User: The target is the bacterial phosphoribosylformylglycinamidine synthase subunit PurS: MKARVHVSLKTGVLDPQGKAIGLTLANLGFTGLGEVRQGKLIELELTEDDAEAARKSVEEMCEKLLANTVIENYAIEFEDD

The starting nanobody, numbered sequentially along its chain, is: DVQLVESGGGLVHPGGSLRLSCAASGRTSRIAVMGWFRQAPGKDREFVAAIHWYSGRTYYADSVQGRFTISRDNDKNSVYLQMNSLKPEDTAVYYCAALKILRSEPVGDDYNYWGRGTQVTVSS

Modelled complex:
């Protein structure tokens, strides 16, 4: 089973790299651009045969390591093959 | 493919309690989060509470924290909202919703499946 974990900063948390990207795009001549915010995609290959246990385990991985839940949110997409 | 049916709404005096129920049917194995939203007349629909289906982790809007409790019964494919210390401001249509994506702070109204709603009225 495969899981895709999207990690992004919470609303209101400063994103200096996103801000720097936005300024650079404007300097390159792109218009119509608002706020730029950056995140991570973490892809996991899971060997657990029990789908419910695997889903619960990935949630715990996010809470313990993959996201800093003080400043970040996560969203987990599971492939149900 | 998932159907949600709310029940338990009604009229109650300020300070009273109600318990809402939501039964899910159909392809319920796709549900990762169950939540409650509400919409008062003339206002936007707002988040109330949510529960992660597998872990039981819960989330609450600030306006209801400490007064409302969301719970689940996986055997019955149901979620509940125990509403205590009700205020006139809690008057709204309450919607059950289900989300396929397991995400932290599932407060956005982009849930995949929605019930028809149940009226809750808090009045003297």

Model: Every structure here, and every gain, loss or neutral effect, is a computational estimate rather than a measurement.

User: Give me a call on the binder edit R57H: keep, cut, or indifferent?

Model: Cut; predicted binding worsens sharply. In CDR2, R57 forms salt bridges with the target's helical residues E59, E60 and E63. With histidine, no reliable bound arrangement emerges, probably because this shorter, mostly neutral side chain cannot satisfy the acidic patch. The starting design remains the incumbent.

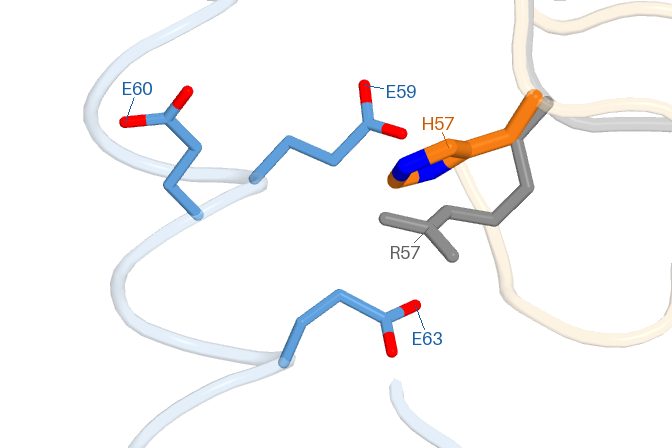
R57H beside target E59, E60 and E63, with the old side chain gray, the new one orange and target residues blue. Only one of the repeated predictions is pictured each time, with dashes for its possible hydrogen bonds; the discussion ignores those that don't recur across predictions.

User: True or false: with R30S/A32N, the candidate no longer binds as well as the incumbent.

Model: False; it is predicted to bind better and becomes the incumbent. Neither original CDR1 residue touches the target consistently. Now N32 hydrogen-bonds to target R55 and rests against F78, while binder S30 only grazes R55. N32 looks the likelier contributor, but the edits arrive together.

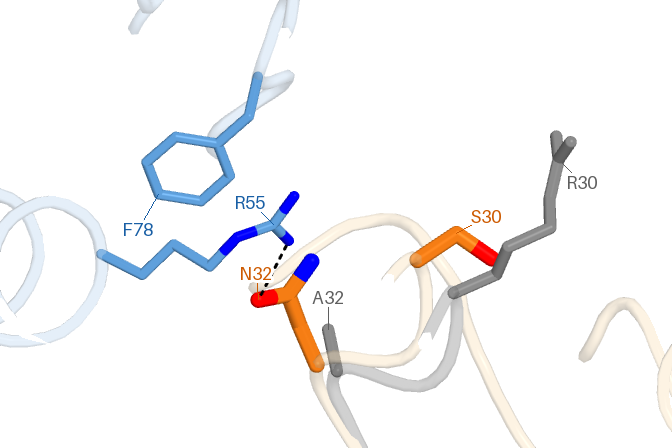
R30S/A32N with target R55 and F78.

User: Quick sanity check on L99N: gain, loss, or wash?

Model: A predicted gain, so L99N joins the incumbent. Neither side chain at this CDR3 position makes lasting contact with the target, and binder R57 loses its salt bridge to target E63. The contacts don't explain the improvement.

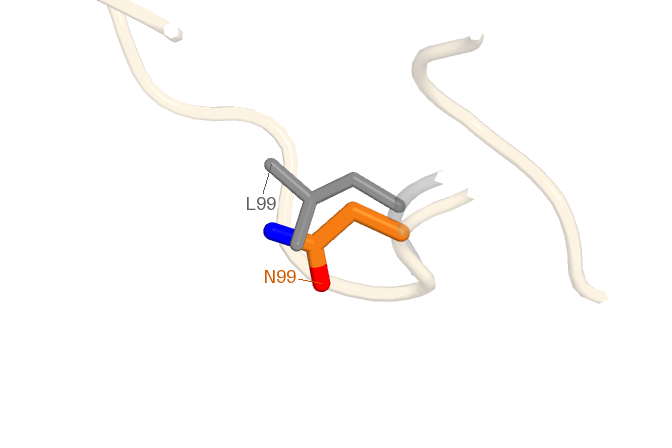
L99N, with no target residue close enough to draw.

User: Does Y54F weaken or strengthen binding to the target?

Model: Neither; modelled binding is about steady, and the incumbent keeps Y54. Either ring in this CDR2 position lies against target E52 and R55, suggesting that the tyrosine hydroxyl adds little.

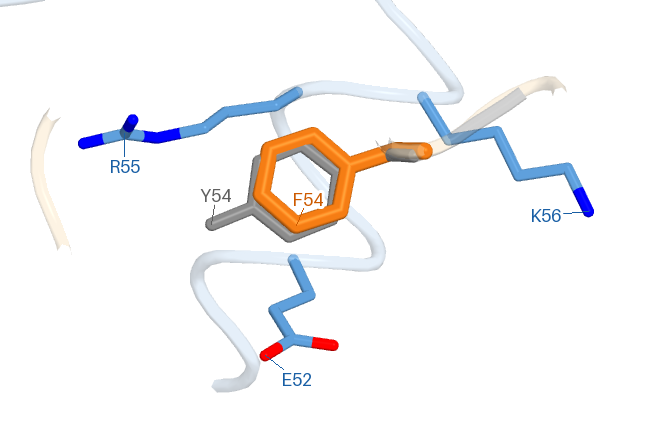
Y54F near target E52, R55 and K56.

User: Keep, cut, or indifferent on N32L/I101V?

Model: Cut; predicted binding worsens. L32 touches target R55 and F78, but its side chain cannot make asparagine's hydrogen bond. In CDR3, I101 contacts target A75, whereas V101 meets E77. This candidate alone cannot separate the two effects.

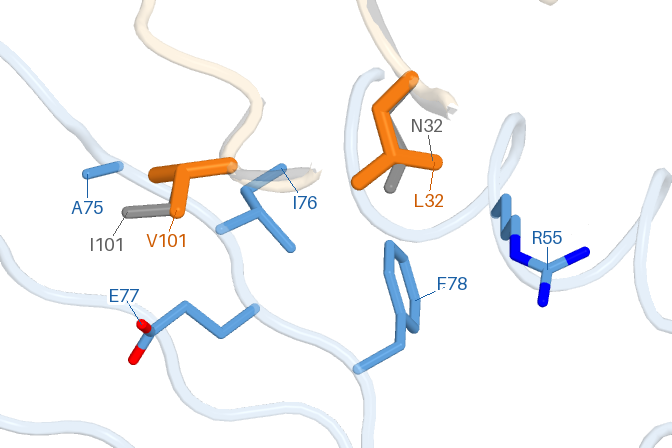
N32L/I101V among target R55, A75, E77 and F78.

User: True or false: K100N leaves the binder binding less well.

Model: False; it is expected to bind about as well. Lysine and asparagine both merely brush target I76, so this CDR3 side chain seems to matter little. The incumbent is unchanged.

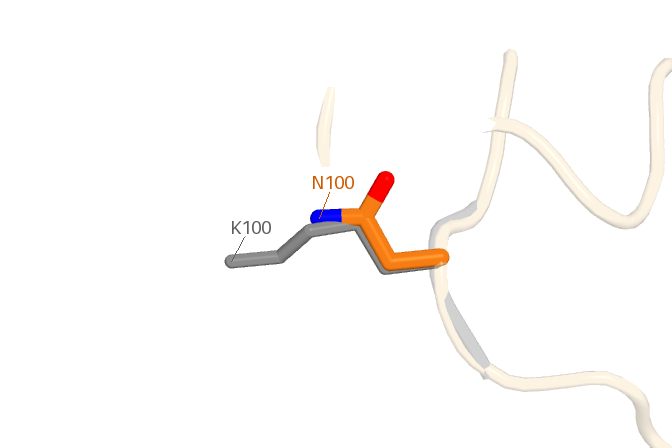
K100N, with no target residue within drawing range.

User: Is S104L a gain, a loss, or a wash?

Model: A large predicted loss. In CDR3, S104 hydrogen-bonds to target N73 and to the backbone of Y74, besides pairing backbone to backbone with Y74. Leucine keeps that pairing and reaches target T69, but gives up the other hydrogen bonds, and binder E105 loses contact with N73. A greasy side chain probably suits this polar strand edge poorly.

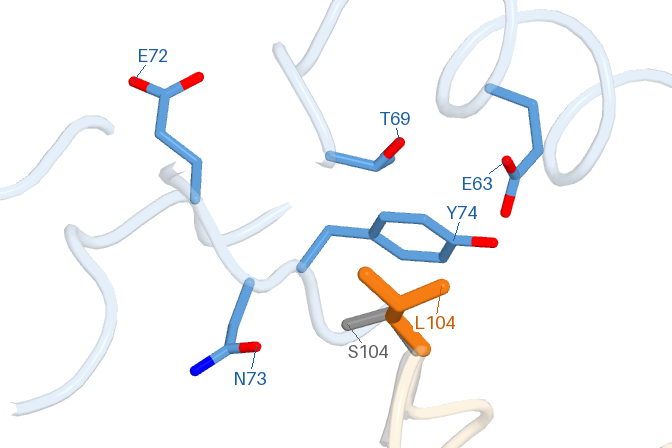
S104L alongside target T69, N73 and Y74.

User: Does S29D weaken or strengthen binding?

Model: Neither; predicted binding holds about level, and S29 stays. This CDR1 position only skims target R55 with either residue, and the added negative charge forms no salt bridge.

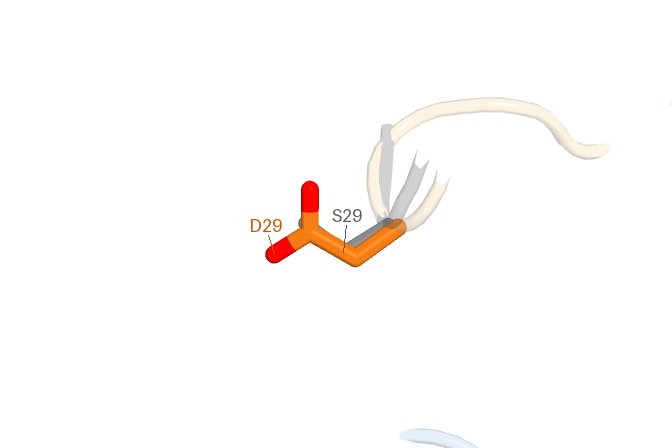
S29D, with no target residue near enough to show.

User: What's your call on I101F: keep, cut, or indifferent?

Model: Cut; computed binding falls steeply. Isoleucine sits against target A75, while phenylalanine leans on E77 instead. The ring may be too bulky to settle over the alanine.

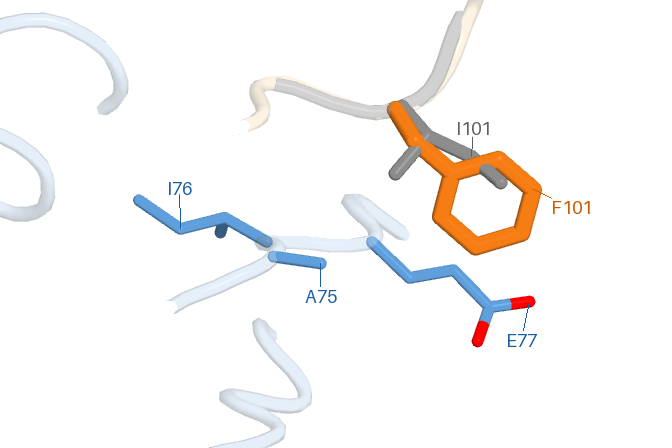
I101F facing target A75, I76 and E77.

User: True or false: with Y54M/S55A, binding falls short of the incumbent's.

Model: True, it is predicted to bind less well. Methionine keeps the contact with target E52 but not R55, and alanine lacks the hydroxyl that S55 offers target E59. Binder H52 also stops nestling against E59. Either edit could be responsible.

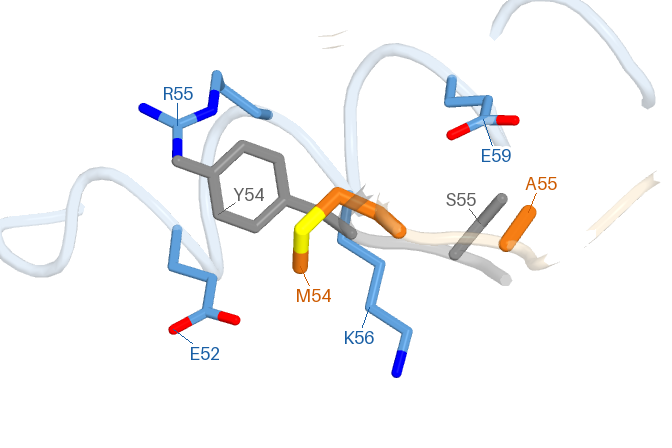
Y54M/S55A with target E52, R55, K56 and E59.

User: Quick check on L102A: gain, loss, or wash?

Model: A predicted loss. L102 in CDR3 touches E59 on the target's helix and I76 and F78 on its strand. Alanine keeps the backbone hydrogen bond and contact with I76 but reaches neither of the others, probably leaving the space between helix and strand underfilled.

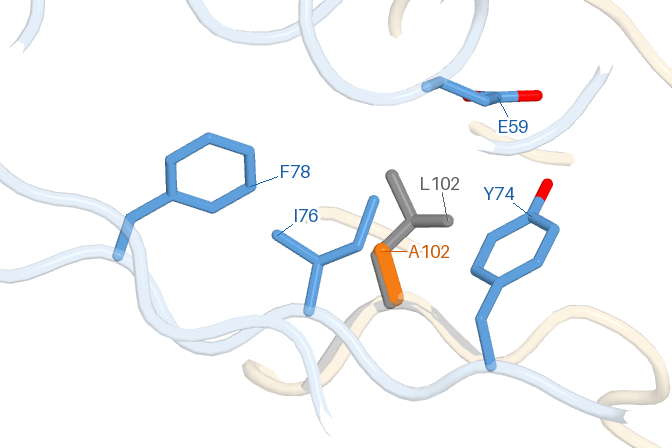
L102A amid target E59, Y74, I76 and F78.

User: And does L102F weaken or strengthen binding?

Model: It weakens predicted binding greatly. Phenylalanine retains the backbone bond and the contacts with target E59 and I76, but trades F78 for Y74. Binder H52 and I101 also lose their packing against target E59 and A75, respectively. Together with L102A, this suggests a site fitted to leucine's size and shape.

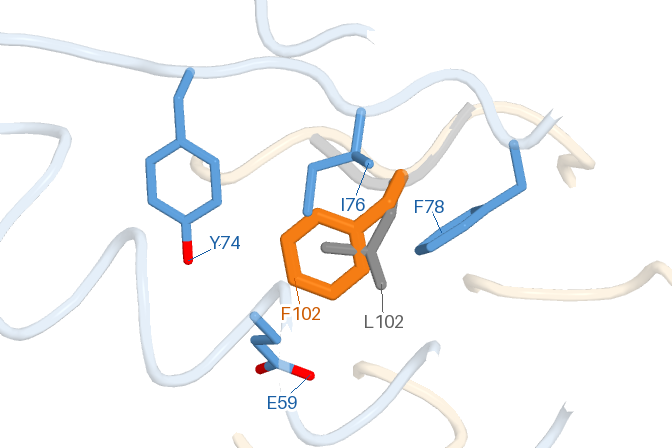
L102F surrounded by target E59, Y74, I76 and F78.

User: Give me a call on N32I: keep, cut, or indifferent?

Model: Cut; modelled binding is far worse. Like leucine, isoleucine touches target R55 and F78 without asparagine's hydrogen bond, which hints that the amide matters. Binder I101 also shifts from target A75 to E77, and a new hydrogen bond from binder Y54 to target R55 apparently fails to compensate.

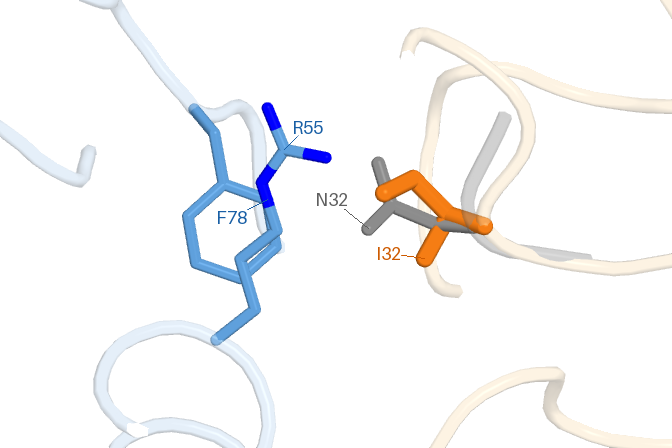
N32I next to target R55 and F78.

User: True or false: I101N/S104G binds less well than the incumbent.

Model: True, and by a wide predicted margin. The edits remove the hydrophobic side chain over target A75 and the hydroxyl near N73 and Y74. The candidate has no dependable placement on the target, so its contacts are unknown and neither edit can be singled out.

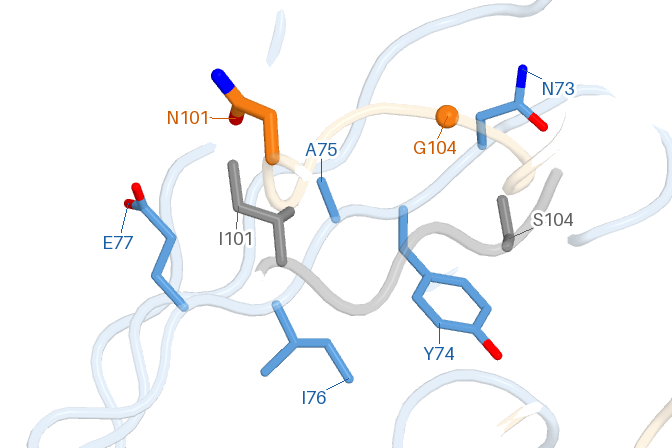
I101N/S104G laid onto the incumbent's pose, with target N73 through E77.

User: Gain, loss, or wash for S55T/R103Y?

Model: A large predicted loss. In the incumbent, S55 hydrogen-bonds to target E59, and R103 in CDR3 lies against target A75. The edited binder's position is too uncertain for contacts to explain the drop or show which edit causes it.

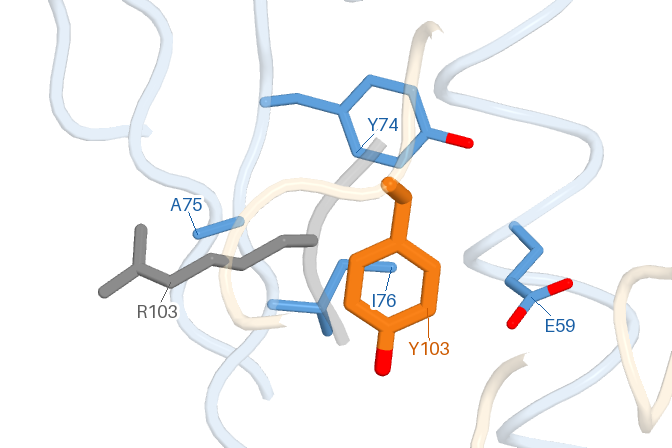
R103Y near target E59, Y74, A75 and I76.

User: Does I101V alone weaken or strengthen binding?

Model: Neither; computed binding is roughly steady, and I101 stays. Valine, also branched and hydrophobic, preserves the contact with target A75. That points to N32L as the likely problem in N32L/I101V, although the two edits may interact.

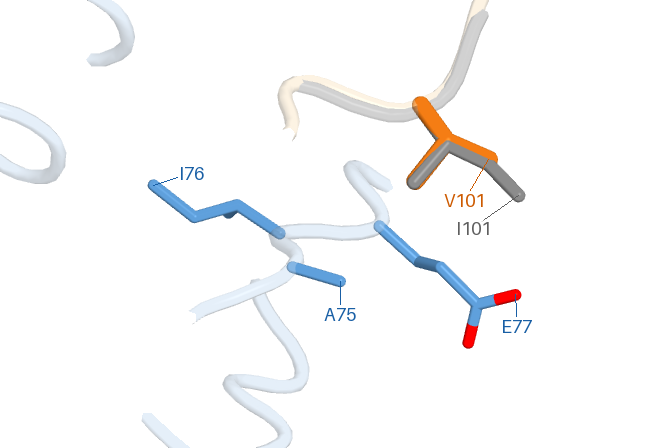
I101V beside target A75, I76 and E77.

User: Your call on Y54S/S55D: keep, cut, or indifferent?

Model: Cut; predicted binding drops severely. S54 gains a hydrogen bond to target E59 but forfeits the ring's contacts with E52 and R55. D55 replaces a hydrogen-bond donor with a negative charge beside that same E59. Repulsion and lost packing plausibly both contribute.

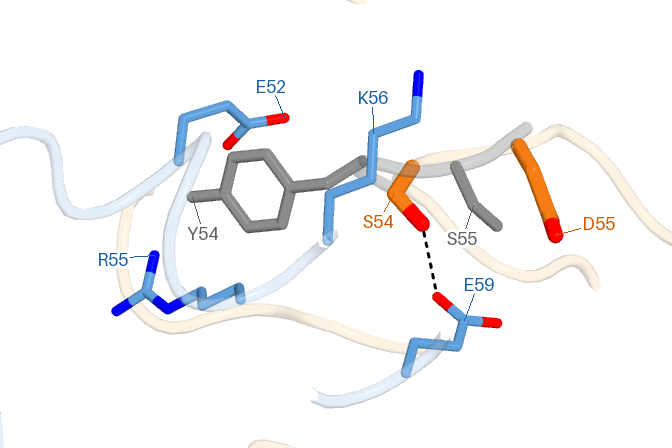
Y54S/S55D facing target E52, R55, K56 and E59.

User: True or false: with R103L/S104I, the binder no longer matches the incumbent.

Model: True; it is expected to bind far less well, and no trustworthy complex emerges. Isoleucine cannot supply serine's side-chain hydrogen bonds to target N73 and Y74, which echoes S104L, but replacing the arginine over target A75 may hurt too.

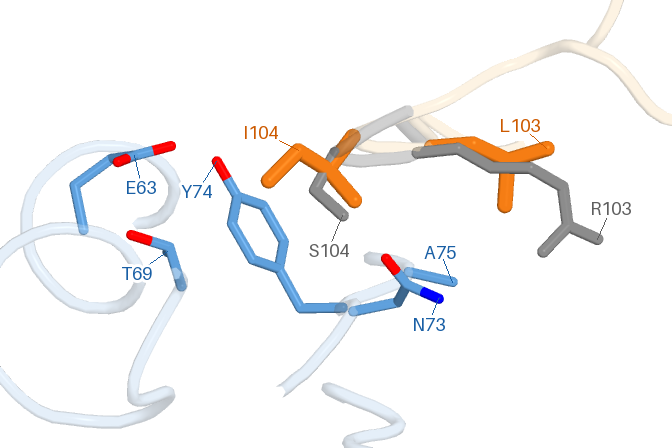
R103L/S104I with target T69, N73, Y74 and A75.

User: Sanity check on S104N: gain, loss, or wash?

Model: A predicted wash, so S104 stays. Asparagine preserves the hydrogen bonds to target N73 and the Y74 backbone. Binder E105 loses contact with N73 here as well, so the penalty for S104L more likely comes from position 104 itself.

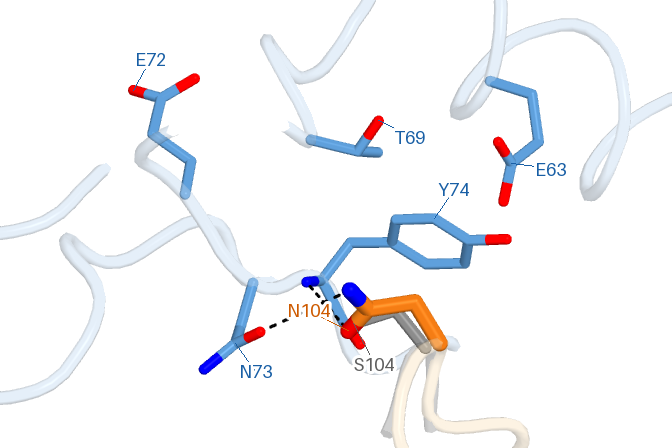
S104N alongside target T69, E72, N73 and Y74.

User: Which design comes out best overall?

Model: The incumbent carrying R30S/A32N/L99N, which is predicted to bind far better than the start and has a confidently modelled interface. Its sequence is: DVQLVESGGGLVHPGGSLRLSCAASGRTSSINVMGWFRQAPGKDREFVAAIHWYSGRTYYADSVQGRFTISRDNDKNSVYLQMNSLKPEDTAVYYCAANKILRSEPVGDDYNYWGRGTQVTVSS

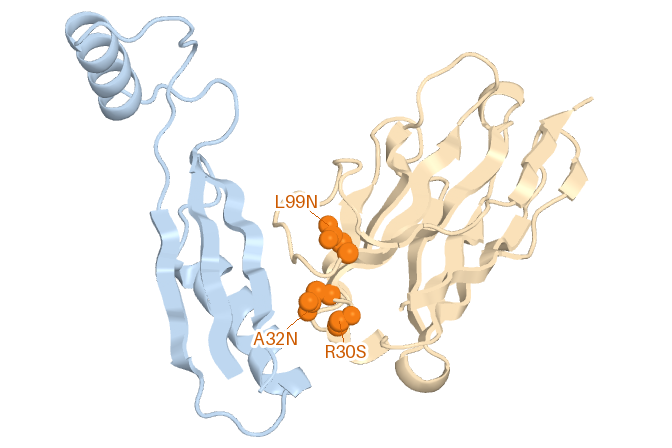
The whole final complex, with the target pale blue, the binder pale orange and side chains that differ from the start as orange spheres.

User: What does this target want from a binder?

Model: Along the target's strand, the predictions favor a CDR3 whose backbone pairs with Y74 and I76. Binder position 101 suits a branched aliphatic residue, isoleucine or valine; 102 suits leucine; and 104 suits a compact hydrogen-bonding residue, serine or asparagine. Binder R103 covers target A75 and binder E105 forms a salt bridge with target K10, though neither role is tested in isolation.

Along the helix, they favor hydrogen-bond donors and positive charge facing the target's glutamates, supplied by binder H52, S55 and R57, plus an aromatic ring at 54. Asparagine at binder position 32 links target R55 and F78. S30 and N99 are worth retaining, although neither has a clear contact role.

The predictions argue against leucine or isoleucine at 32 or 104, phenylalanine at 101 or 102, alanine at 102, histidine at 57 and, less certainly, an acidic side chain beside target E59.